# Fitting a nanobody to a sheet, a helix and a loop of EthD

A binder at this site has to handle grease and charge at close quarters. The target, the ethyl tert-butyl ether degradation protein EthD from Hydrocarboniphaga effusa, presents strands rich in methionine and leucine, bordered by a lysine, several acidic side chains and a loop carrying a tyrosine. Covering the nonpolar surface risks stripping water from polar groups, which then need new partners.

The binder is a 122-residue nanobody. All structures and effects described here are computed, and none has been confirmed by experiment. Residues are numbered sequentially along each chain, not by an antibody scheme.

Target sequence: MTQASQFEIHMFMAVARVARGGRFPVGEHHPMLVLLRQHAGSDHDFDAAEIAVLRGGWTEIDFTKAGTLPPEAAEQTDEPFASCYAEALRDGSSLMVYDTIVEPKPAEKKAQSPEHPH

Starting nanobody: QVQLQESGGGLVQAGGSLRLSCAASGNISFINSMGWYRQAPGKEREFVASIASNGIIKYADSVKGRFTISRDNAKNTVYLQMNSLKPEDTAVYYCAVKEPDPDSGFGLTRYWGQGTQVTVSS

Predicted complex (target, then binder):
């Protein structure tokens, strides 16, 4: 082995709302991991992570934490994490959605009364 | 951090049954899996059963057919129904959860409960 890996996996923890029905009813909020293949040493690409979540049929995305997985993460055998990690390496991204339903953040009060911002 | 509270341990005669419970609280949004391990005196802690967030269930060979793991998502509680208990099942039973941790070396970190004693007498 004469060349260091050009890629690494960034893991983004998020909660998002179902926008397209399917496995889950529209409107439910679910925690998820976004596993994203990025060039080694790069900053977390929240824009690419958001695009992946939106393409998966989710909206109202709230990212709570992100980090860069060390190479040892490839040795994790727990499913569905191991399959999602492999998918991210192969295809560039993977979403790992938890069945847990999360209460949405408390809504702010209704937006300011005027429709025309100052 | 997630907190785990086990219950349901105790003394039971061989052939009997017990049901263990483990309630998770605190940071519970990202529980990847919940499960049970056990440790008998003088032995290493060993895997018993787990249930993943996607519903995949695993058992150790030694308990297959006798133990059943289940989960109540509304209560964030996992159960271990232990039937046909044998003296060899005597151990401290530990609840465990795995959660994502981008700062750990393996992407997931395991957290342990304090354990509950199960004693199976002849």
């Amino acid at each position: 082995m004469t060349q260091a890996s050009q890629f690494e996996i960034h893991m983004f923890m998020a909660v998002a709302r179902v926008a397209r029905g399917g496995r889950f009813p529209v409107g439910e909020h679910h925690p998820m991991l976004v596993l994203l293949r990025q060039h080694a040493g790069s900053d977390h690409d929240f824009d690419a992570a958001e695009i992946a979540v939106l393409r998966g049929g989710w909206t109202e995305i709230d990212f709570t934490k992100a980090g860069t997985l060390p190479p040892e993460a490839a040795e994790q055998t727990d499913e569905p994490f191991a399959s999602c990690y492999a998918e991210a390496l192969r295809d560039g991204s993977s979403l790992m959605v938890y069945d847990t339903i999360v209460e949405p953040k408390p809504a702010e009060k209704k937006a300011q009364s005027p429709e025309h911002p100052h | 951090q997630v907190q785990l509270q086990e219950s349901g341990g105790g003394l039971v005669q061989a052939g009997g049954s017990l049901r263990l419970s483990c309630a998770a609280s605190g940071n519970i949004s990202f529980i990847n899996s919940m499960g049970w391990y056990r440790q008998a005196p003088g032995k290493e802690r060993e895997f018993v059963a787990s249930i993943a967030s996607n519903g995949i269930i695993k058992y150790a060979d030694s308990v297959k057919g006798r133990f059943t793991i289940s989960r109540d998502n509304a209560k964030n509680t996992v159960y271990l129904q232990m039937n046909s208990l044998k003296p060899e099942d005597t151990a401290v039973y530990y609840c465990a959860v795995k959660e994502p941790d981008p700062d750990s070396g393996f992407g997931l970190t395991r957290y342990w409960g304090q354990g509950t004693q199960v004693t199976v007498s002849s």

At the start, the nanobody's CDR1 lays Phe30 against target Met13, Pro31, Leu33 and Tyr98. In CDR3, Pro100 and Pro102 cover target Met11 and Met13, Asp101 and Asp103 pair with target Lys65, and Lys98 pairs with target Asp78. Every mutation is in the nanobody, and each variant is compared with its parent, the best design so far.

## 1. F30Y, P100I, G105Y

After F30Y, P100I and G105Y, predicted affinity is much lower. Tyr30 keeps the phenylalanine's contacts, adds target Met32 and hydrogen-bonds to the backbone of target Ala14, while Tyr105 reaches target Gly67. Ile100, however, retains target Leu33 but loses Met11 and Met13. Uncovering those methionines may be costly, though the mutations cannot be judged separately.

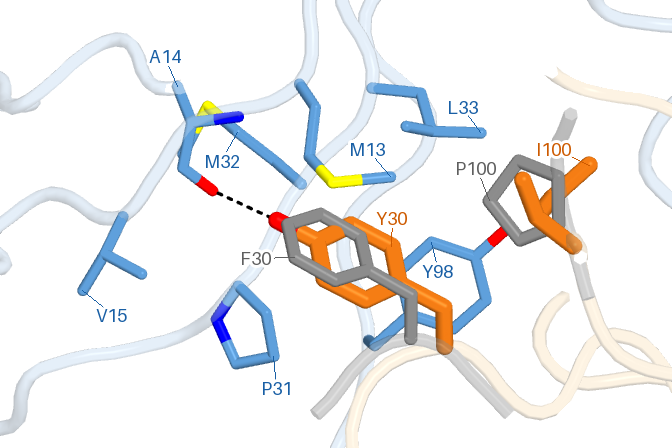
F30Y and P100I near target Met13, Ala14, Pro31, Leu33 and Tyr98, with old side chains gray, new ones orange and target residues blue. Dashes in these pictures mark polar contacts in a single prediction; the discussion ignores those that don't recur across predictions.

## 2. F30R, D101F, F106H

The call for F30R, D101F and F106H is that modelled binding falls sharply. The complex cannot be placed reliably, so there are no new contacts to read. Putting a charge into Phe30's nonpolar seat and removing Asp101's salt bridge to target Lys65 are both plausible liabilities.

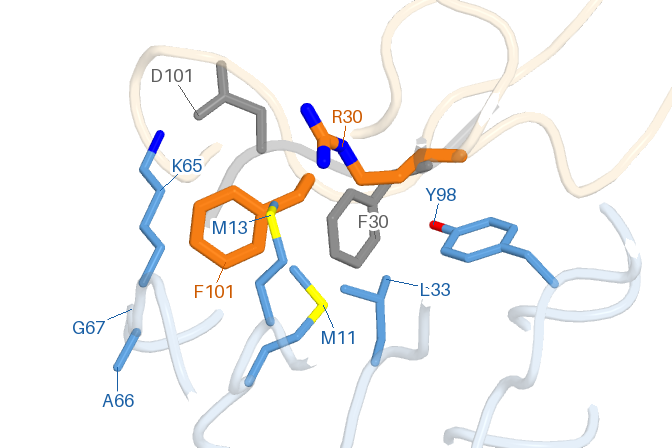
F30R and D101F with target Met11, Met13, Leu33, Lys65 and Tyr98.

## 3. D101S, P102A

The D101S, P102A variant is predicted to be strongly detrimental. Ser101 gives up the salt bridge to target Lys65. Pro102 spanned target Met11, Met13 and Lys65 through Gly67, whereas alanine reaches only Gly67. The CDR3 loop probably loses both covering surface and the stiffness proline provides.

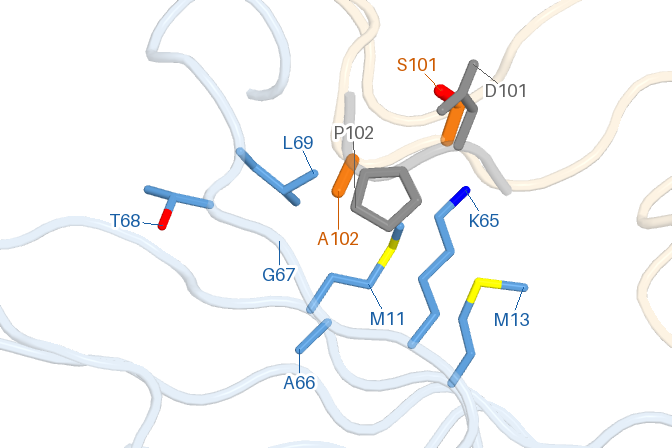
P102A and D101S beside target Met11, Met13, Lys65, Ala66 and Gly67.

## 4. I31L

I31L alone is a large predicted regression from the parent. Ile31 in CDR1 only grazes target Tyr98, and the leucine variant has no dependable docking, so contacts do not explain the loss. The beta-branched side chain may help shape the loop that presents Phe30.

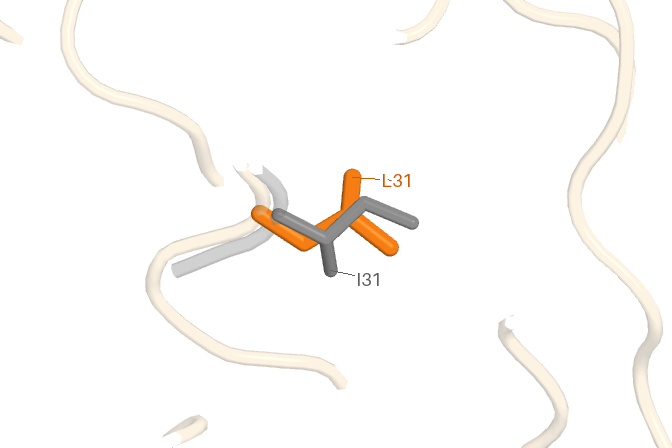
I31L, with no target residue near enough to be drawn.

## 5. F30I, A52I, S53L

With F30I, A52I and S53L, expected affinity is lower. In CDR2, Ile52 now meets target Glu79 and Leu53 meets target Pro80 and Tyr98. But Ile30 holds only target Pro31, leaving Met13, Leu33 and Tyr98. The added CDR2 bulk apparently does not make up for losing the ring's reach.

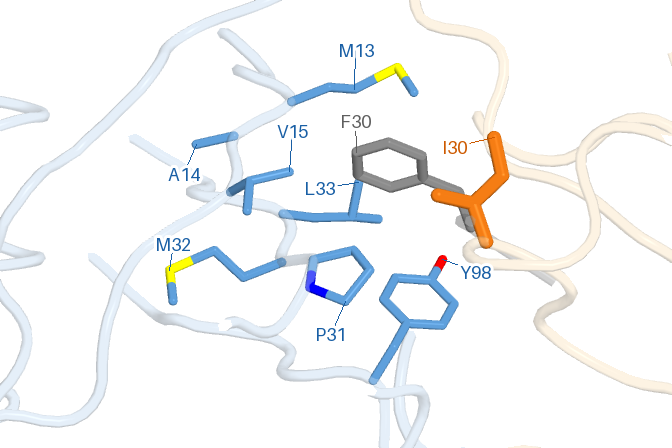
F30I with target Met13, Pro31, Leu33 and Tyr98.

## 6. I31H, N32F

For I31H with N32F, computed binding is far down. His31 stays peripheral, while Phe32 settles against target Pro80, Phe81 and Met96. Meanwhile CDR3 loses the bridge from Asp103 to target Lys65 and the contact of Phe106 with target Glu72. The new ring may disturb the fit, or replacing Ile31 may again be the trouble.

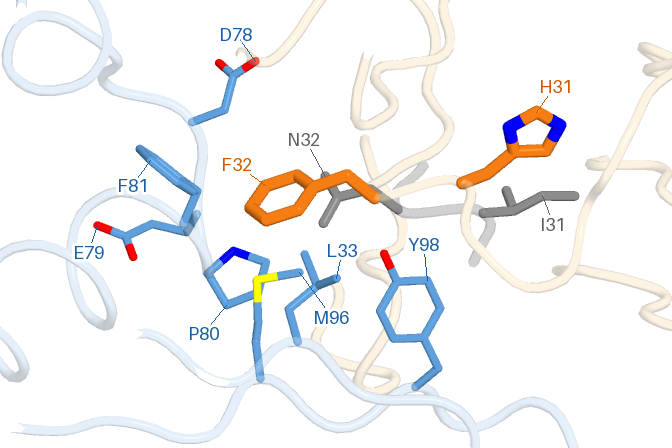
N32F and I31H with target Pro80, Phe81, Met96 and Tyr98.

## 7. P100S

P100S is detrimental in the prediction. Serine keeps target Leu33 and gains a hydrogen bond to target Tyr98, but lets go of Met11 and Met13, just as isoleucine did. This single mutation suggests that the proline's fit over the methionines is worth more than a new polar contact.

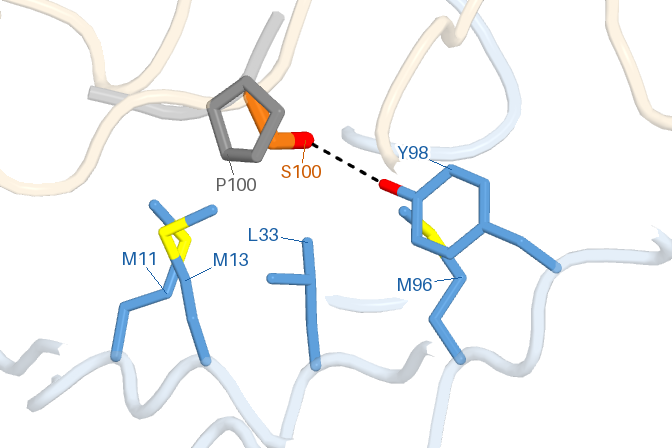
P100S among target Met11, Met13, Leu33 and Tyr98.

## 8. S104M

Against the parent, S104M is a predicted step back. Ser104 in CDR3 just brushes target Pro70, and methionine finds no stable partner. Nanobody Asn54 also leaves target Pro80. A greasy side chain left in solvent may offer nothing, but the contacts explain little.

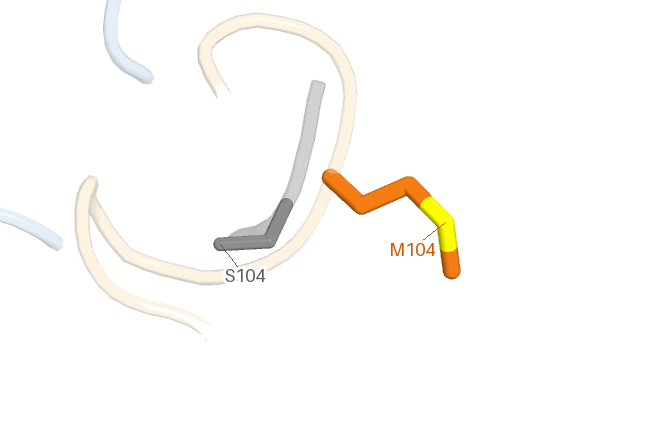
S104M, which has no target residue close enough to show.

## 9. S29A, G107L, L108F

After S29A, G107L and L108F, predicted affinity is higher. Where glycine made only glancing contact, Leu107 lies against target Pro70, Glu72, Ala73 and Gln76. Phe108 keeps the leucine's contacts with target Gln76, Asp78 and Phe81 and adds a backbone hydrogen bond to Gln76, while Ala29 eases off target Pro31.

The nanobody also shifts. Its Phe30 backbone bonds to target Tyr98, and its Ser53 and Gly55 backbones bond to target Asp99. Asp101 loses target Lys65, so that salt bridge seems dispensable, and Pro100 loses target Met13 and Leu33. Filling the space at 107 is an attractive explanation, but no mutation is isolated. All three are carried forward.

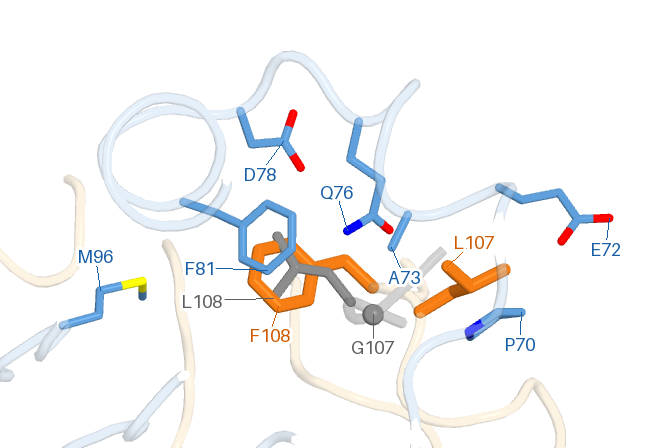
L108F and G107L against target Pro70, Glu72, Ala73, Gln76, Asp78 and Phe81.

## 10. S104R

The call for S104R is that modelled binding is up. Arginine, like serine, only skims target Pro70, and the contact gained is remote, a hydrogen bond from framework Asn73 to the backbone of target Asp99. An exposed position may suit a charged side chain better than methionine, but direct contacts do not account for the gain. This variant becomes the parent.

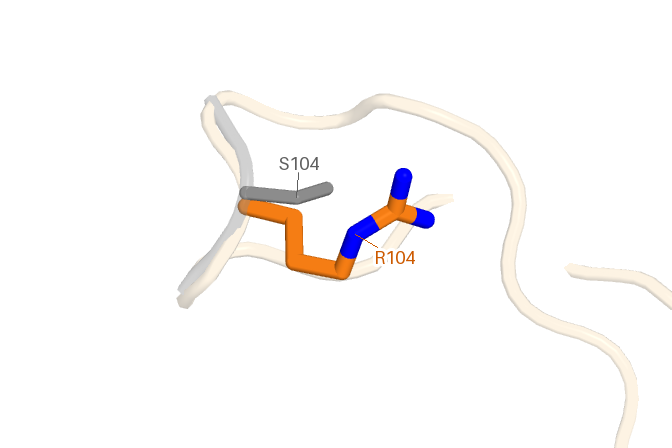
S104R, with no target residue within drawing range.

## 11. A29Y, K98Y, F106V

The A29Y, K98Y, F106V variant comes out strongly detrimental in the model. Tyr29 gains target Pro31 and Val102, but the tyrosine replacing nanobody Lys98 abandons target Asp78. Val106 loses target Met11, Met13 and Gly67, which Phe106 covers in this parent. The nanobody moves and CDR2's backbone bonds to target Asp99 break. Either CDR3 mutation could be responsible.

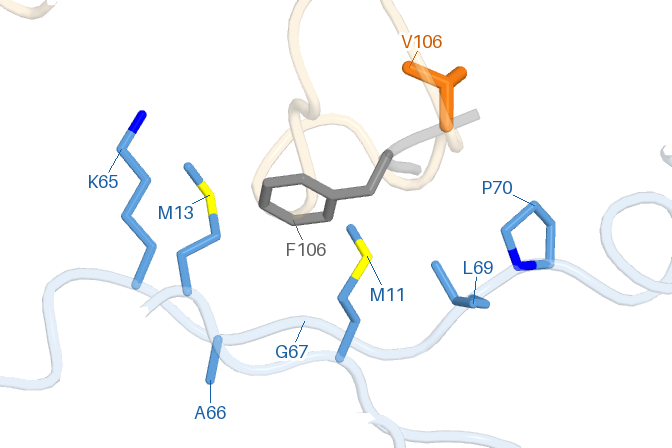
F106V with target Met11, Met13 and Gly67.

## 12. N27H, K98L

N27H with K98L is a large computed regression. Position 27 in CDR1 has no lasting target contact before or after. Leu98 still touches target Asp78 but cannot pair with its charge, and nanobody Arg110 takes up a salt bridge there without rescuing the variant. Losing the lysine is the likelier cause, though it is not tested alone.

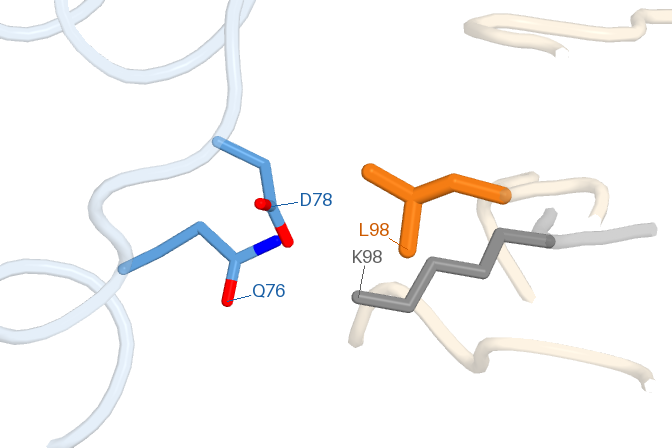
K98L next to target Gln76 and Asp78.

## 13. F30T

After F30T, expected affinity is far lower. Threonine keeps target Met13 and Tyr98, including the backbone hydrogen bond, but cannot reach Ala14, Pro31 or Leu33. The nanobody's hydrogen bonds to target Asp99 also disappear. As a lone mutation, this is the clearest sign that the large ring anchors CDR1 and helps position its neighbours.

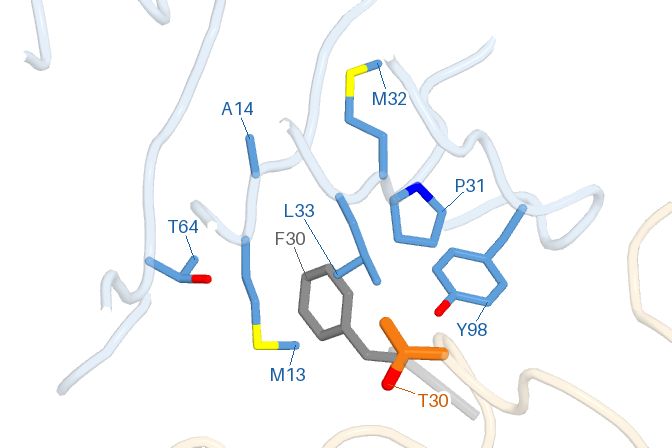
F30T with target Met13, Ala14, Pro31, Leu33 and Tyr98.

## 14. N32L, S53D

For N32L with S53D, predicted binding is up. Leu32 rests on target Tyr98, which asparagine only grazed. Ser53 bonded to target Asp99 backbone to backbone, whereas Asp53 hydrogen-bonds to the backbone of target Asp99 and Thr100 and to the Thr100 side chain. A carboxylate suits such a cluster of donors, which presumably offsets the nearby negative charge of Asp99.

As the nanobody resettles, Phe30 reaches target Val15, Pro100 regains target Leu33 and Lys58 pairs with target Asp78, although Gly55 and Arg71 release target Asp99. The two mutations share the credit, and both enter the parent.

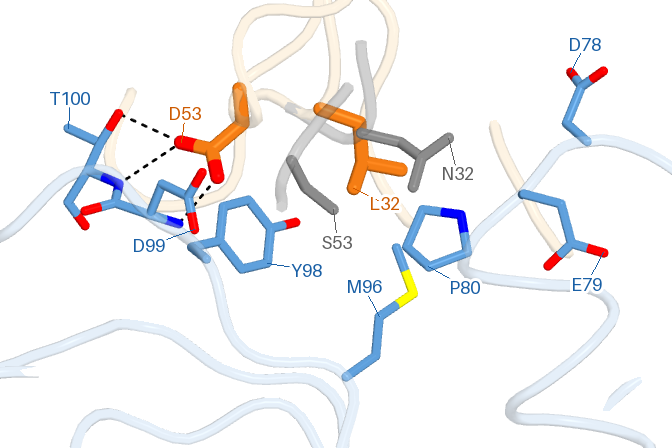
S53D and N32L with target Pro80, Met96, Tyr98, Asp99 and Thr100.

## 15. D53W, F108L

The D53W, F108L variant is predicted to be severely detrimental. Trp53 touches target Tyr98 but forfeits the aspartate's hydrogen bonds. Leu108 adds target Gln76 and Asp78 to Phe81, yet the binding mode shifts, taking Phe30 off target Ala14 and Val15 and Leu32 off target Tyr98. Bulk seems a poor substitute for polar pairing at 53.

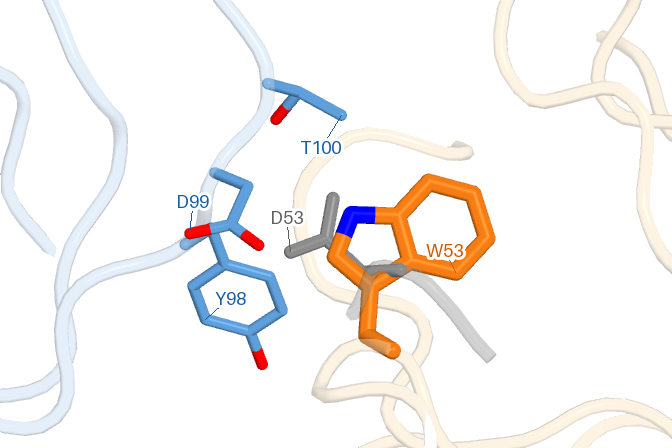
D53W beside target Tyr98, Asp99 and Thr100.

## 16. F30M, F108L

F30M with F108L is a modelled regression from the parent. Methionine preserves much of the ring's footprint but misses target Ala14 and Val15. Leu108 trades target Phe81 for Asp78 and a backbone bond to Gln76, and the shifted nanobody loses its Lys58 salt bridge. Flexible methionine may be a partial stand-in for phenylalanine, but F108L confounds the comparison.

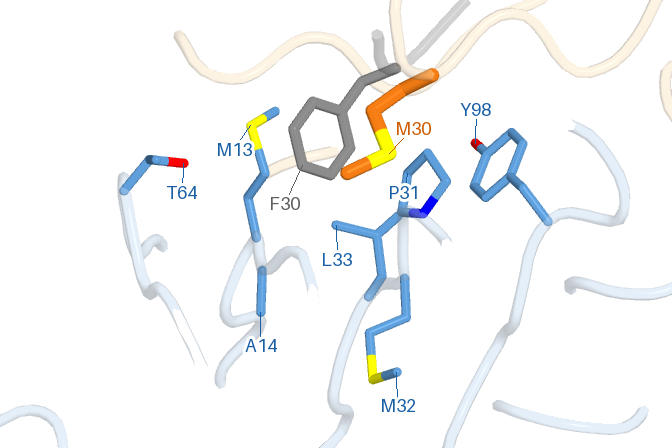
F30M with target Met13, Ala14, Pro31, Leu33 and Tyr98.

## 17. F30L, D53N, F106Y

After F30L, D53N and F106Y, computed affinity is much lower. No trustworthy arrangement of the complex emerges. Phe106 hardly contacts the target in this parent, so suspicion falls on shrinking Phe30 and neutralising Asp53, although that is inference only.

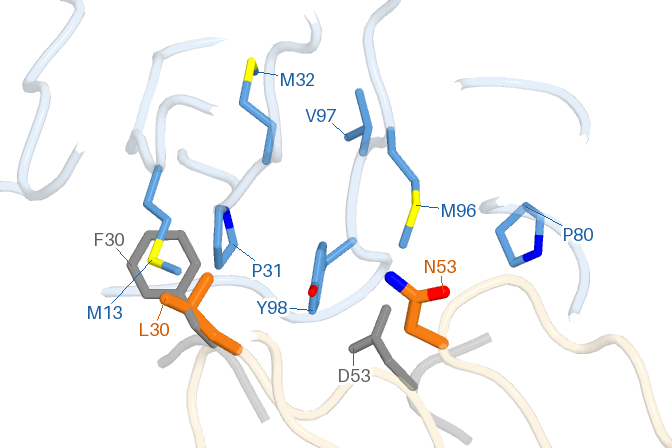
F30L and D53N with target Met13, Pro31, Pro80, Met96 and Tyr98.

## 18. A52R

The call for A52R is that predicted binding is down. Ala52 has no steady contact, and arginine gains a hydrogen bond to the backbone of target Glu79. Next door, however, Asp53 loses its bonds to target Thr100. The long side chain probably buys its contact by unseating a more valuable one.

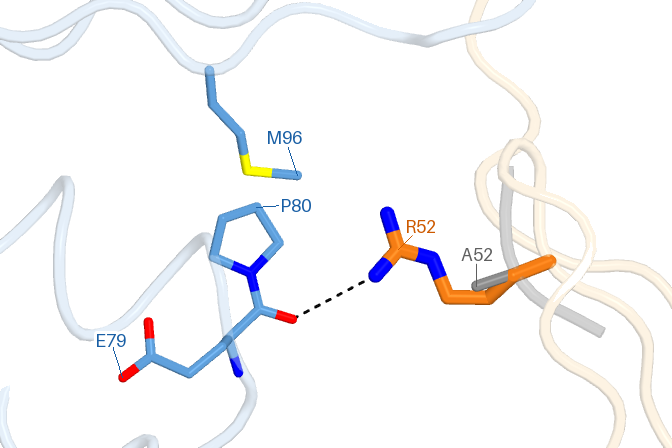
A52R near target Glu79, Pro80 and Met96.

## The resulting design

The best design overall is variant 14, which carries S29A, N32L, S53D, S104R, G107L and L108F. It is predicted to bind far better than the starting nanobody, and its interface is modelled with confidence.

Final nanobody: QVQLQESGGGLVQAGGSLRLSCAASGNIAFILSMGWYRQAPGKEREFVASIADNGIIKYADSVKGRFTISRDNAKNTVYLQMNSLKPEDTAVYYCAVKEPDPDRGFLFTRYWGQGTQVTVSS

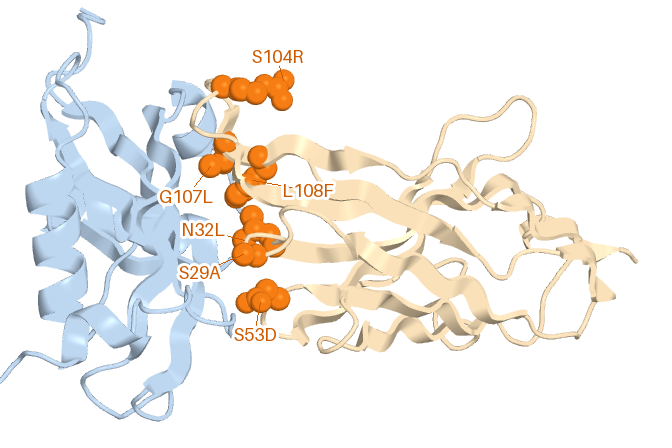
The whole final complex, with the target pale blue, the nanobody pale orange and side chains that differ from the start as orange spheres.

## What this target wants

The predictions favor nonpolar cover across the target's strands. Phenylalanine at nanobody position 30 spans target Met13, Ala14, Val15, Pro31, Leu33 and Tyr98, and every variant replacing it fares worse. Prolines at 100 and 102 together cover target Met11, Met13, Leu33, Ala66 and Gly67. Leu107 fills the space between target Met11, Leu69, Ala73, Gln76 and Phe81, with Phe108 also on Phe81 and Leu32 on target Tyr98. Those last three arrived in combinations, so their individual worth is uncertain.

Around this core, the predictions favor specific polar partners: nanobody Asp53 for the target's Asp99–Thr100 loop, Lys58 and Lys98 for target Asp78, and Asp103 for target Lys65. They also favor keeping Ile31 and placing arginine at 104, for reasons the contacts leave open.

They disfavor shrinking the side chain at 30, replacing the CDR3 prolines, swapping Lys98 or Asp53 for hydrophobic residues, and adding bulk at 52. Above all, they argue against buying a new contact at the edge by loosening the anchors already in place.